# Mutating a nanobody against an antibiotic biosynthesis monooxygenase

The target is an antibiotic biosynthesis monooxygenase from an unclassified Anderseniella.

Target sequence: MFVVTAEFRLKPDMLNAFMPLMLIQAEKSLSNEPGCLVFDVCIEHDDSEDVVFLYEVYQDEAAFALHMETPHYLAFSETTSELVAAKSVRRYDRILPQTGPLQ

Starting nanobody, numbered sequentially along the chain: QVQLQESGGGLVQAGGSLRLSCAASGNTSSIIYMGWYRQAPGKEREFVAGIYGSLTFYADSVKGRFTISRDNAKNTVYLQMNSLKPEDTAVYYCAAYGAGTFPPYWGQGTQVTVSS

The predicted pose of the binder on its target:
Amino acid sequence: MFVVTAEFRLKPDMLNAFMPLMLIQAEKSLSNEPGCLVFDVCIEHDDSEDVVFLYEVYQDEAAFALHMETPHYLAFSETTSELVAAKSVRRYDRILPQTGPLQ
Amino acid sequence: QVQLQESGGGLVQAGGSLRLSCAASGNTSSIIYMGWYRQAPGKEREFVAGIYGSLTFYADSVKGRFTISRDNAKNTVYLQMNSLKPEDTAVYYCAAYGAGTFPPYWGQGTQVTVSS
Repeated sequence: MFVVTAEFRLKPDMLNAFMPLMLIQAEKSLSNEPGCLVFDVCIEHDDSEDVVFLYEVYQDEAAFALHMETPHYLAFSETTSELVAAKSVRRYDRILPQTGPLQ
Repeated sequence: QVQLQESGGGLVQAGGSLRLSCAASGNTSSIIYMGWYRQAPGKEREFVAGIYGSLTFYADSVKGRFTISRDNAKNTVYLQMNSLKPEDTAVYYCAAYGAGTFPPYWGQGTQVTVSS
């Protein structure tokens, strides 16, 4: 399993404009990408406003590469670019749980 | 295809109320989000309110004055606008996102004018 985390730091007062678009992107990834297994959208517990965290799980790295080519990803990236002050992305191999296809 | 028809715009005095409607037709079962946006003369289009399932979102400038709601049986989204101010004057647009579509579907817009 290939894990991706993303953190969006939003421009001031942009959370409510950003969140519906983020939720649309999450739903389209889960419904239209067979290789997208988990797409969690989170906000900070301590209300450090204007930060959104994503936890994503893909079948493999190739599935994540396909995700970045989808029309809904590209549309999300384009429509939200003016709302985001900074974005960071990290990639991980999931060691546990070991739920994946048999080799 | 999805088609969106806004209604309910008009001229109203400051402090007054209007209710905008956006009726969706066509392949409406694919719609996952509907929202209201507005554009004043010489300004960029801005987010006003949105509804995703049971979740509602509001721009800070309209919180407490505007309420978005949905009638699933009629495939219609409403924007109840109370305590209207001259700065709410704009063309109001309805938008919908469906599965597999980009860009979103847009309505033609309805004018709201708030006089002092």

All structures here are computed, so every effect on binding is a prediction rather than a measurement.

Variant 1. The Y52M, F57N variant shows reduced predicted binding relative to the parent sequence (the best design so far, here the starting nanobody). In the binder's CDR2, Tyr52 lies against target Leu23 and Ile24 and hydrogen-bonds to Glu27, while Phe57 covers target Met19, Pro20 and Leu23. Without the two rings, no reliable binding pose emerges, perhaps because this greasy helical surface is poorly covered. Neither mutation is kept.

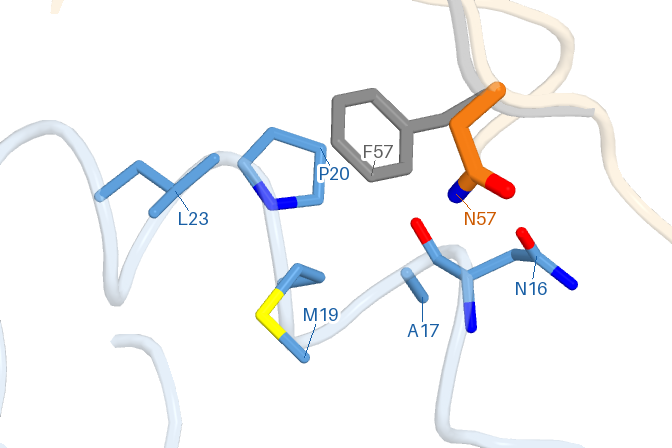
F57N overlaid on the parent pose near target Met19, Pro20 and Leu23, with the old side chain gray, the new one orange and target residues blue. Only one of the repeated predictions is pictured each time, with dashes for its possible hydrogen bonds; the description keeps to bonds found in a majority of the models.

Variant 2. If the binder carries T56I and F102V, it is predicted to bind much more strongly. CDR2 position 56 makes no consistent contact as either residue. In CDR3, Phe102 rests on target Ala75, whereas Val102 only grazes target Lys28. Binder Tyr58 gains a backbone hydrogen bond to target Asn16, and binder Thr101 loses one to Lys28. The smaller valine may let the binder settle differently, but these contacts do not readily explain so large a gain. Both mutations enter the parent sequence.

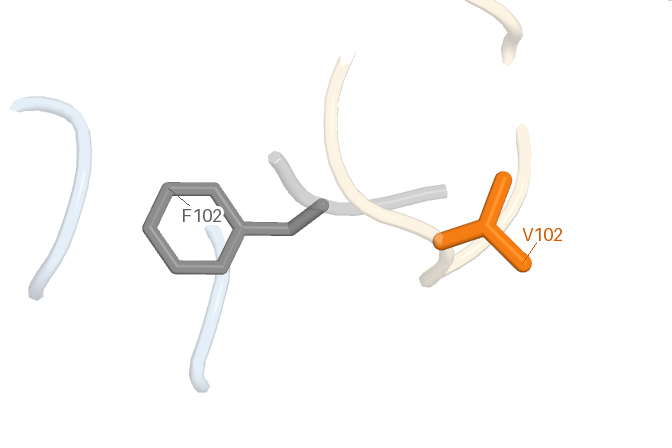
F102V, with the old binder overlaid on the new pose and no target residue near enough to draw.

Variant 3. For F57Y with Y97R, predicted binding is far lower. Binder Phe57 now contacts target Asn16 as well as Met19, Pro20 and Leu23, and Tyr97 in CDR3 lies on target Leu21 and Ile24. The mutations bring a hydroxyl and a positive charge to largely nonpolar patches, and either could be responsible. The variant cannot be placed with confidence and is discarded.

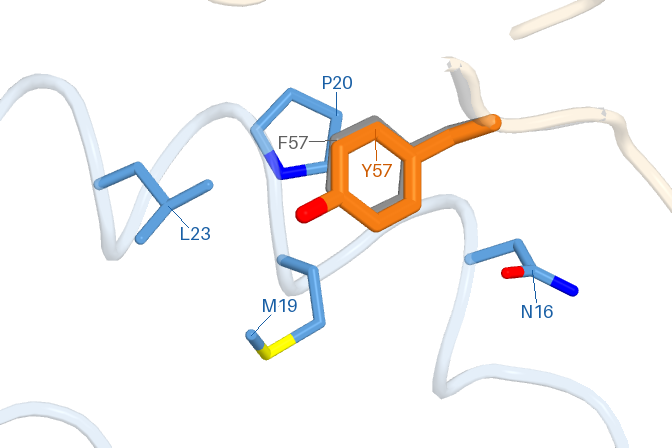
F57Y overlaid on the parent pose beside target Asn16, Met19, Pro20 and Leu23.

Variant 4. All told, the Y33M variant is expected to bind much more weakly. Tyr33 in CDR1 sits against target Pro20 and Ile24, and with methionine there the model finds no dependable pose. Methionine is hydrophobic but flexible and has no hydroxyl, which suggests that nonpolar character alone is insufficient. Tyr33 stays.

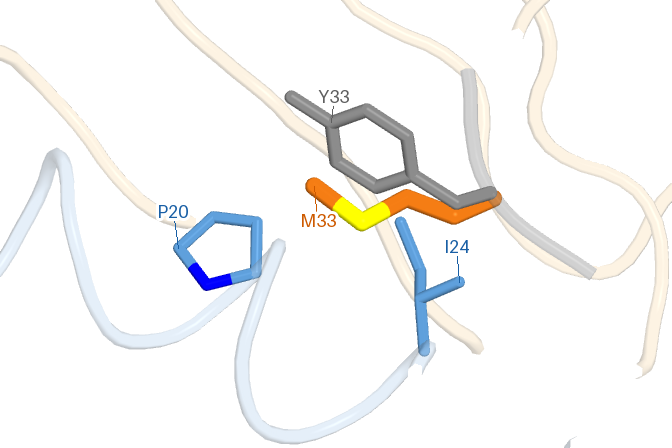
Y33M overlaid on the parent pose beside target Pro20 and Ile24.

Variant 5. With Y33F and Y52G, predicted affinity is sharply down. Phenylalanine preserves the ring that meets target Pro20 and Ile24. Glycine, however, removes the whole side chain of binder Tyr52, which packs against target Leu23 and Ile24 and hydrogen-bonds to Glu27 and the Leu23 backbone. That deletion is a plausible cause, though it is not tested alone. No convincing pose remains, and the pair is dropped.

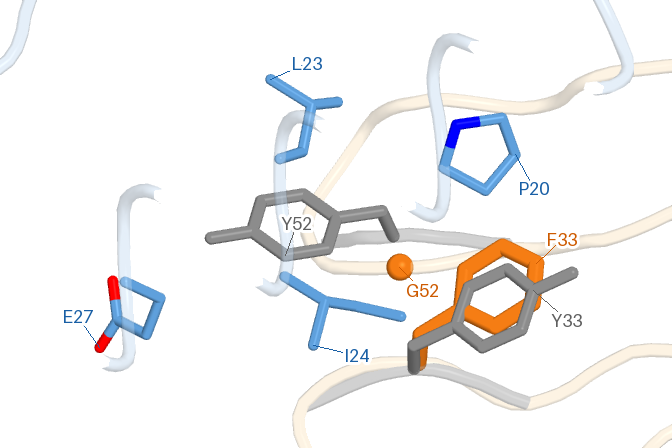
Y33F and Y52G overlaid on the parent pose near target Pro20, Leu23, Ile24 and Glu27.

Variant 6. Placing F57Y and G100N in the binder greatly weakens predicted binding. Tyr57 keeps the contacts with target Met19, Pro20 and Leu23 but loses Asn16. In CDR3, Gly100 brushes target Lys28 and Asn32, while Asn100 has no lasting contact. Binder Thr101 regains its backbone hydrogen bond to Lys28 and binder Val102 meets target Pro71, so the contacts leave the size of the loss unexplained. The parent sequence is unchanged.

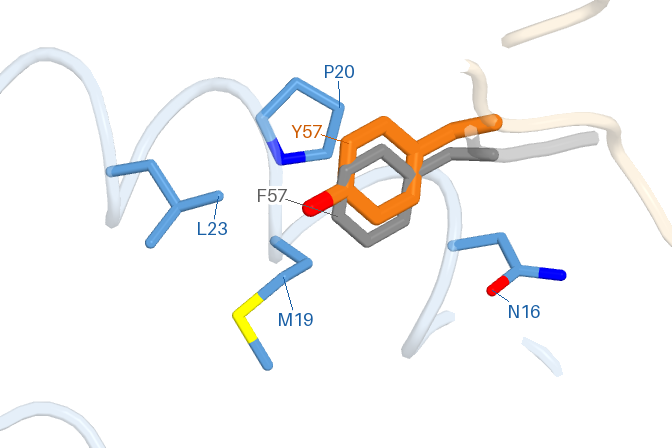
F57Y beside target Asn16, Met19, Pro20 and Leu23.

Variant 7. The Y33I, Y58F variant shows greatly reduced predicted binding. Isoleucine replaces the flat ring over target Pro20 and Ile24 with a short, branched group. Binder Tyr58 reaches target Asn16 through a backbone hydrogen bond, which phenylalanine could in principle keep. Suspicion therefore falls on position 33, although the pose is too uncertain to confirm this. Both tyrosines stay.

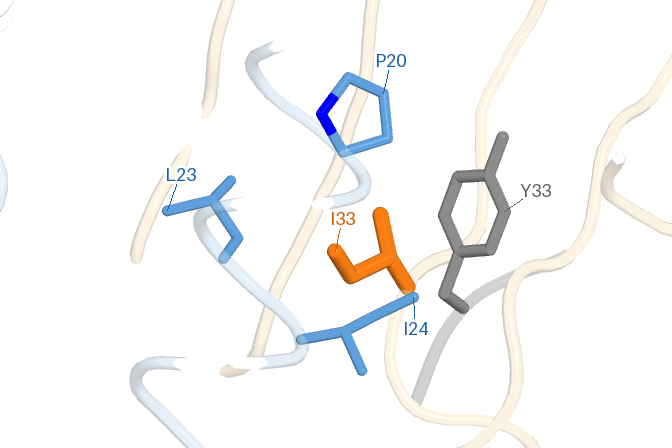
Y33I beside target Pro20, Leu23 and Ile24.

Variant 8. If the binder is given F57Y and Y58N, it is expected to bind far less strongly. These CDR2 neighbors supply the packing around target Pro20 and the backbone hydrogen bond to Asn16, and the variant has no reliable pose. F57Y has now fared badly with three different partners. Its hydroxyl may be unwelcome on this nonpolar patch, though the mutation is never isolated. The pair is rejected.

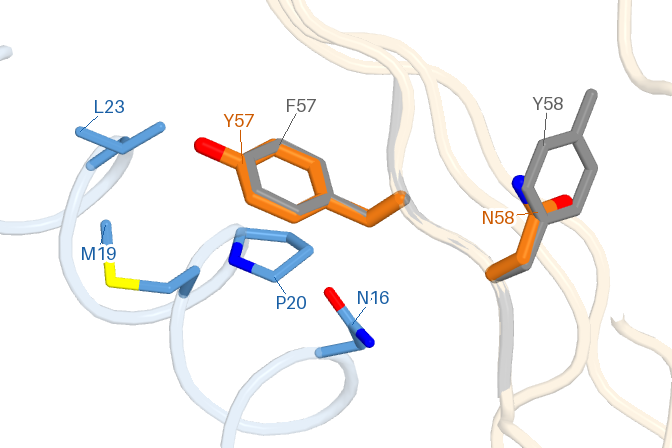
F57Y and Y58N overlaid on the parent pose near target Asn16, Met19, Pro20 and Leu23.

Variant 9. For Y97R alone, predicted binding is much lower. The binder gives up the ring on target Leu21 and Ile24, and no trustworthy pose is found. Target Lys28 is close by, so repulsion between two positive side chains is a reasonable inference. This mutation could by itself account for the loss in variant 3, and it is not kept.

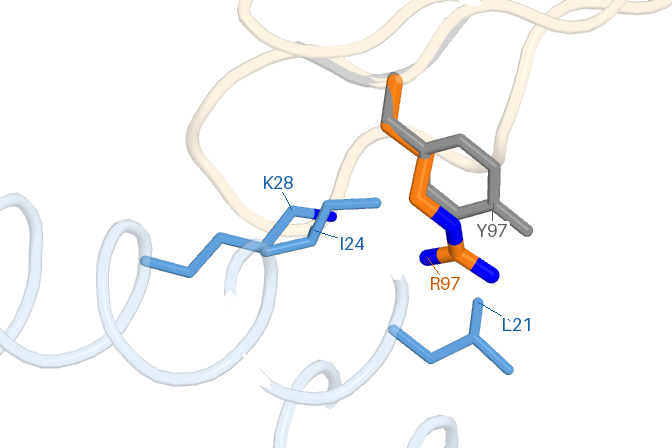
Y97R overlaid on the parent pose beside target Leu21, Ile24 and Lys28.

Variant 10. Overall, the Y97N, A99T variant is predicted to bind far more weakly. Small, neutral asparagine probably cannot replace the tyrosine's packing on target Leu21 and Ile24, and it offers no charge in return. Threonine adds a branch at CDR3 position 99, where alanine makes a backbone hydrogen bond to target Asn32. The pose is unresolved, the two effects cannot be separated, and neither mutation is retained.

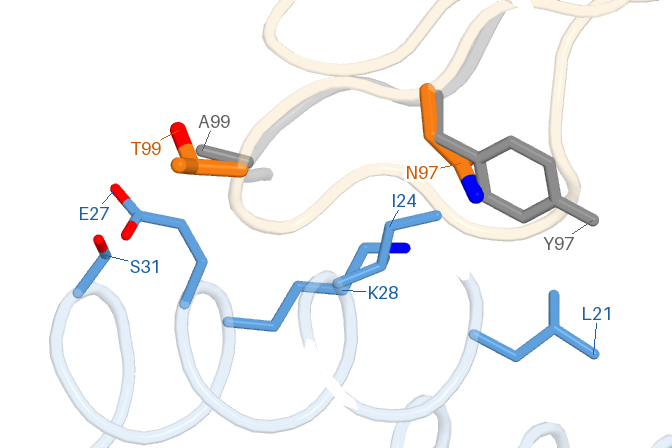
Y97N and A99T overlaid on the parent pose near target Leu21, Ile24, Glu27, Lys28 and Ser31.

Variant 11. With L55V, predicted affinity is steeply down. Leu55 in CDR2 only skims target Leu23, yet the valine variant has no credible pose. So light a contact does not explain the result; valine's branching next to the backbone may disturb the loop that carries binder Tyr52 and Phe57. Leu55 stays.

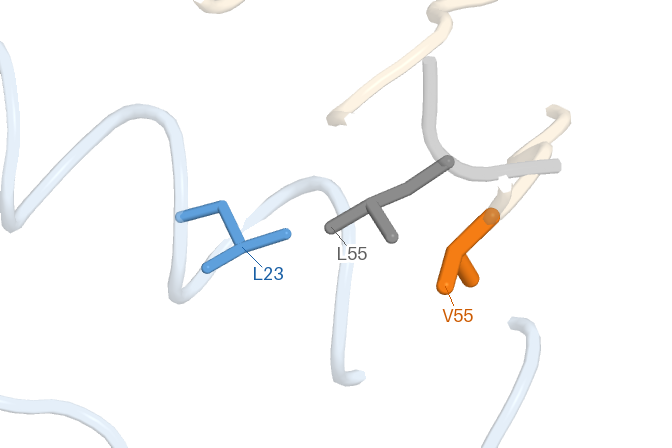
L55V beside target Leu23.

Variant 12. Introducing G53R and A99T into the binder strengthens predicted binding. Gly53 in CDR2 has no regular contact, whereas Arg53 forms a salt bridge with target Glu27. Thr99 trades the alanine's backbone hydrogen bond to target Asn32 for light contact with Glu27, Lys28 and Asn32. The new charge pair is an attractive explanation, but neither mutation is tested separately. Both join the parent sequence.

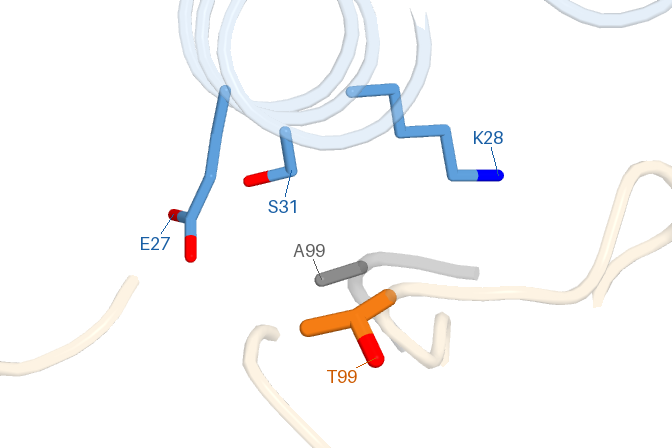
A99T beside target Glu27, Lys28 and Ser31.

Variant 13. The Y33V, V102I variant shows much poorer predicted binding. Valine removes the binder's ring from target Pro20 and Ile24, while isoleucine enlarges Val102, which in this parent sequence lies against target Pro71. No stable placement is predicted. The loss resembles that of earlier variants at position 33, although crowding at 102 may contribute. Both mutations are discarded.

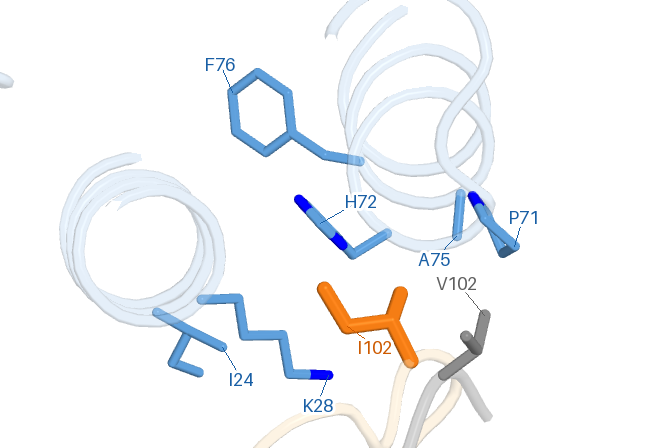
V102I overlaid on the parent pose near target Ile24, Lys28, Pro71, His72, Ala75 and Phe76.

Variant 14. If the binder receives I32D and Y33F, it is predicted to bind much less strongly. Ile32 in CDR1 packs against target Ile24; Asp32 loses that contact and sits at the edge of target Glu27, where like charges probably repel. Binder Tyr52 also loses its hydrogen bond to Glu27. Phe33 still covers target Pro20 and Ile24, so the aspartate is the likelier cause, although the missing hydroxyl may also matter. The pair is dropped.

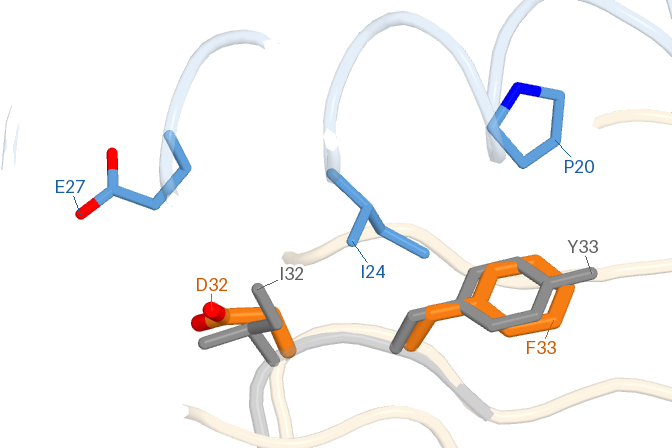
I32D and Y33F beside target Pro20, Ile24 and Glu27.

Variant 15. For F57M with T99S, predicted binding is far lower. Methionine replaces the ring spanning target Asn16, Met19, Pro20 and Leu23, and serine removes a methyl group from a binder residue that touches the target only lightly. The model cannot settle on a pose. Losing the ring seems the greater disturbance, though the pairing leaves this open. The parent sequence stands.

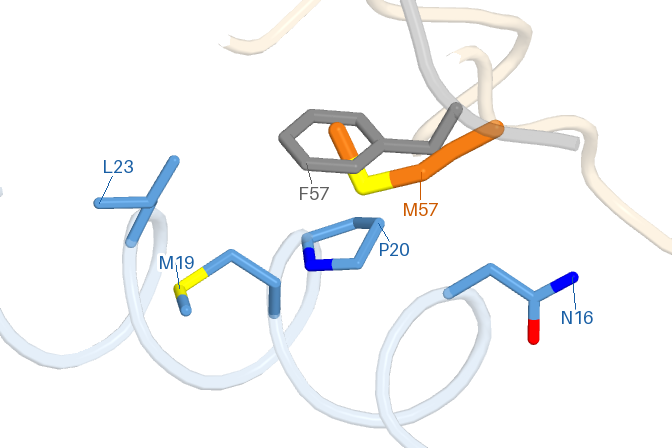
F57M beside target Asn16, Met19, Pro20 and Leu23.

Variant 16. On balance, the Y97D variant is expected to bind more strongly. Asp97 gives up the tyrosine's contact with target Leu21, keeps Ile24 and forms a salt bridge with Lys28. Binder Thr99 also packs more closely against target Glu27. A negative charge apparently more than repays the lost ring, which positive arginine and neutral asparagine could not do, although those were tried on an earlier parent sequence. Y97D is carried forward.

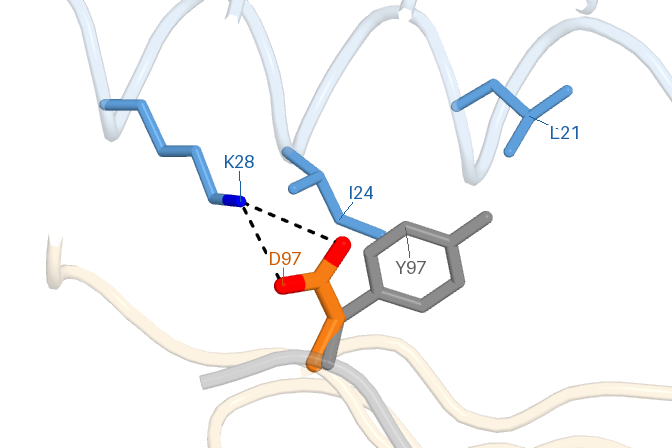
Y97D beside target Leu21, Ile24 and Lys28.

Variant 17. With G100D and T101S, predicted affinity is essentially flat. Like the glycine, binder Asp100 only grazes target Lys28 and Asn32, and it makes no salt bridge. Thr101 rests against Asn32, whereas Ser101 lightly touches target Asn32, Pro71 and His72. These CDR3 positions appear to tolerate the exchange without benefiting from it, and the parent sequence is retained.

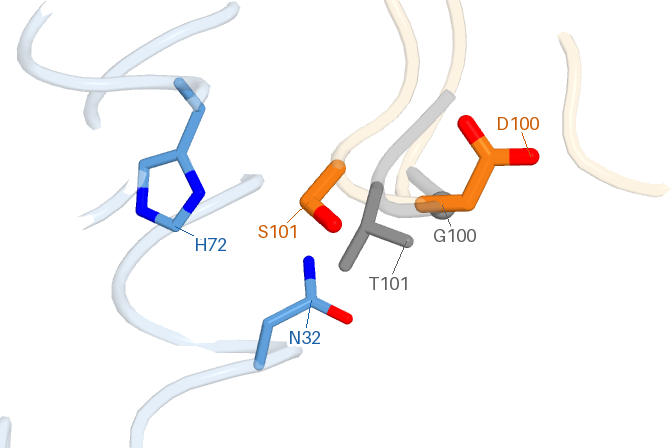
G100D and T101S near target Asn32 and His72.

The best design is variant 16, which carries G53R, T56I, Y97D, A99T and F102V. It has a confidently modeled interface and is predicted to bind far more strongly than the starting nanobody.

Final sequence: QVQLQESGGGLVQAGGSLRLSCAASGNTSSIIYMGWYRQAPGKEREFVAGIYRSLIFYADSVKGRFTISRDNAKNTVYLQMNSLKPEDTAVYYCAADGTGTVPPYWGQGTQVTVSS

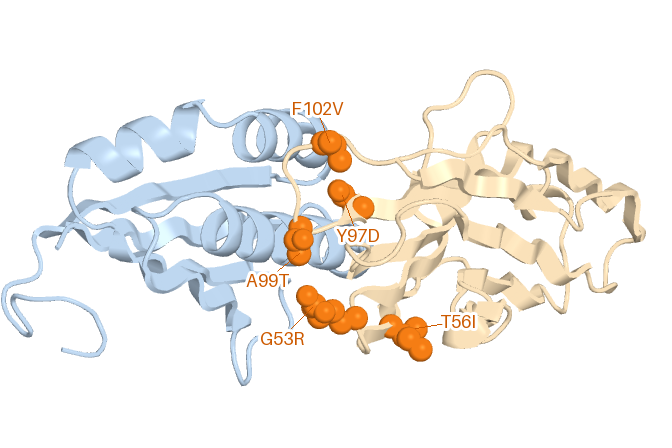
The final complex, with the target pale blue, the binder pale orange and side chains that differ from the start as orange spheres.

The predictions favor a binder that covers the target's nonpolar helical face at Met19, Pro20, Leu23 and Ile24 with aromatic rings: Tyr33, Tyr52 and Phe57, supported by Ile32 and framework Phe47. They also favor complementary charges alongside, with binder Arg53 facing target Glu27 and binder Asp97 facing target Lys28. Backbone hydrogen bonds complete the interface, from binder Tyr58 to target Asn16, Thr99 to target Asn32 and Val102 to target Lys28. The favored design keeps Leu55 and has valine at 102, a change that arrives together with Ile56. The predictions argue against replacing the three central rings, even with similar side chains, and against placing a positive charge near target Lys28 or a negative one near Glu27. One like-charge pairing, binder Asp60 beside target Asp13, remains untested.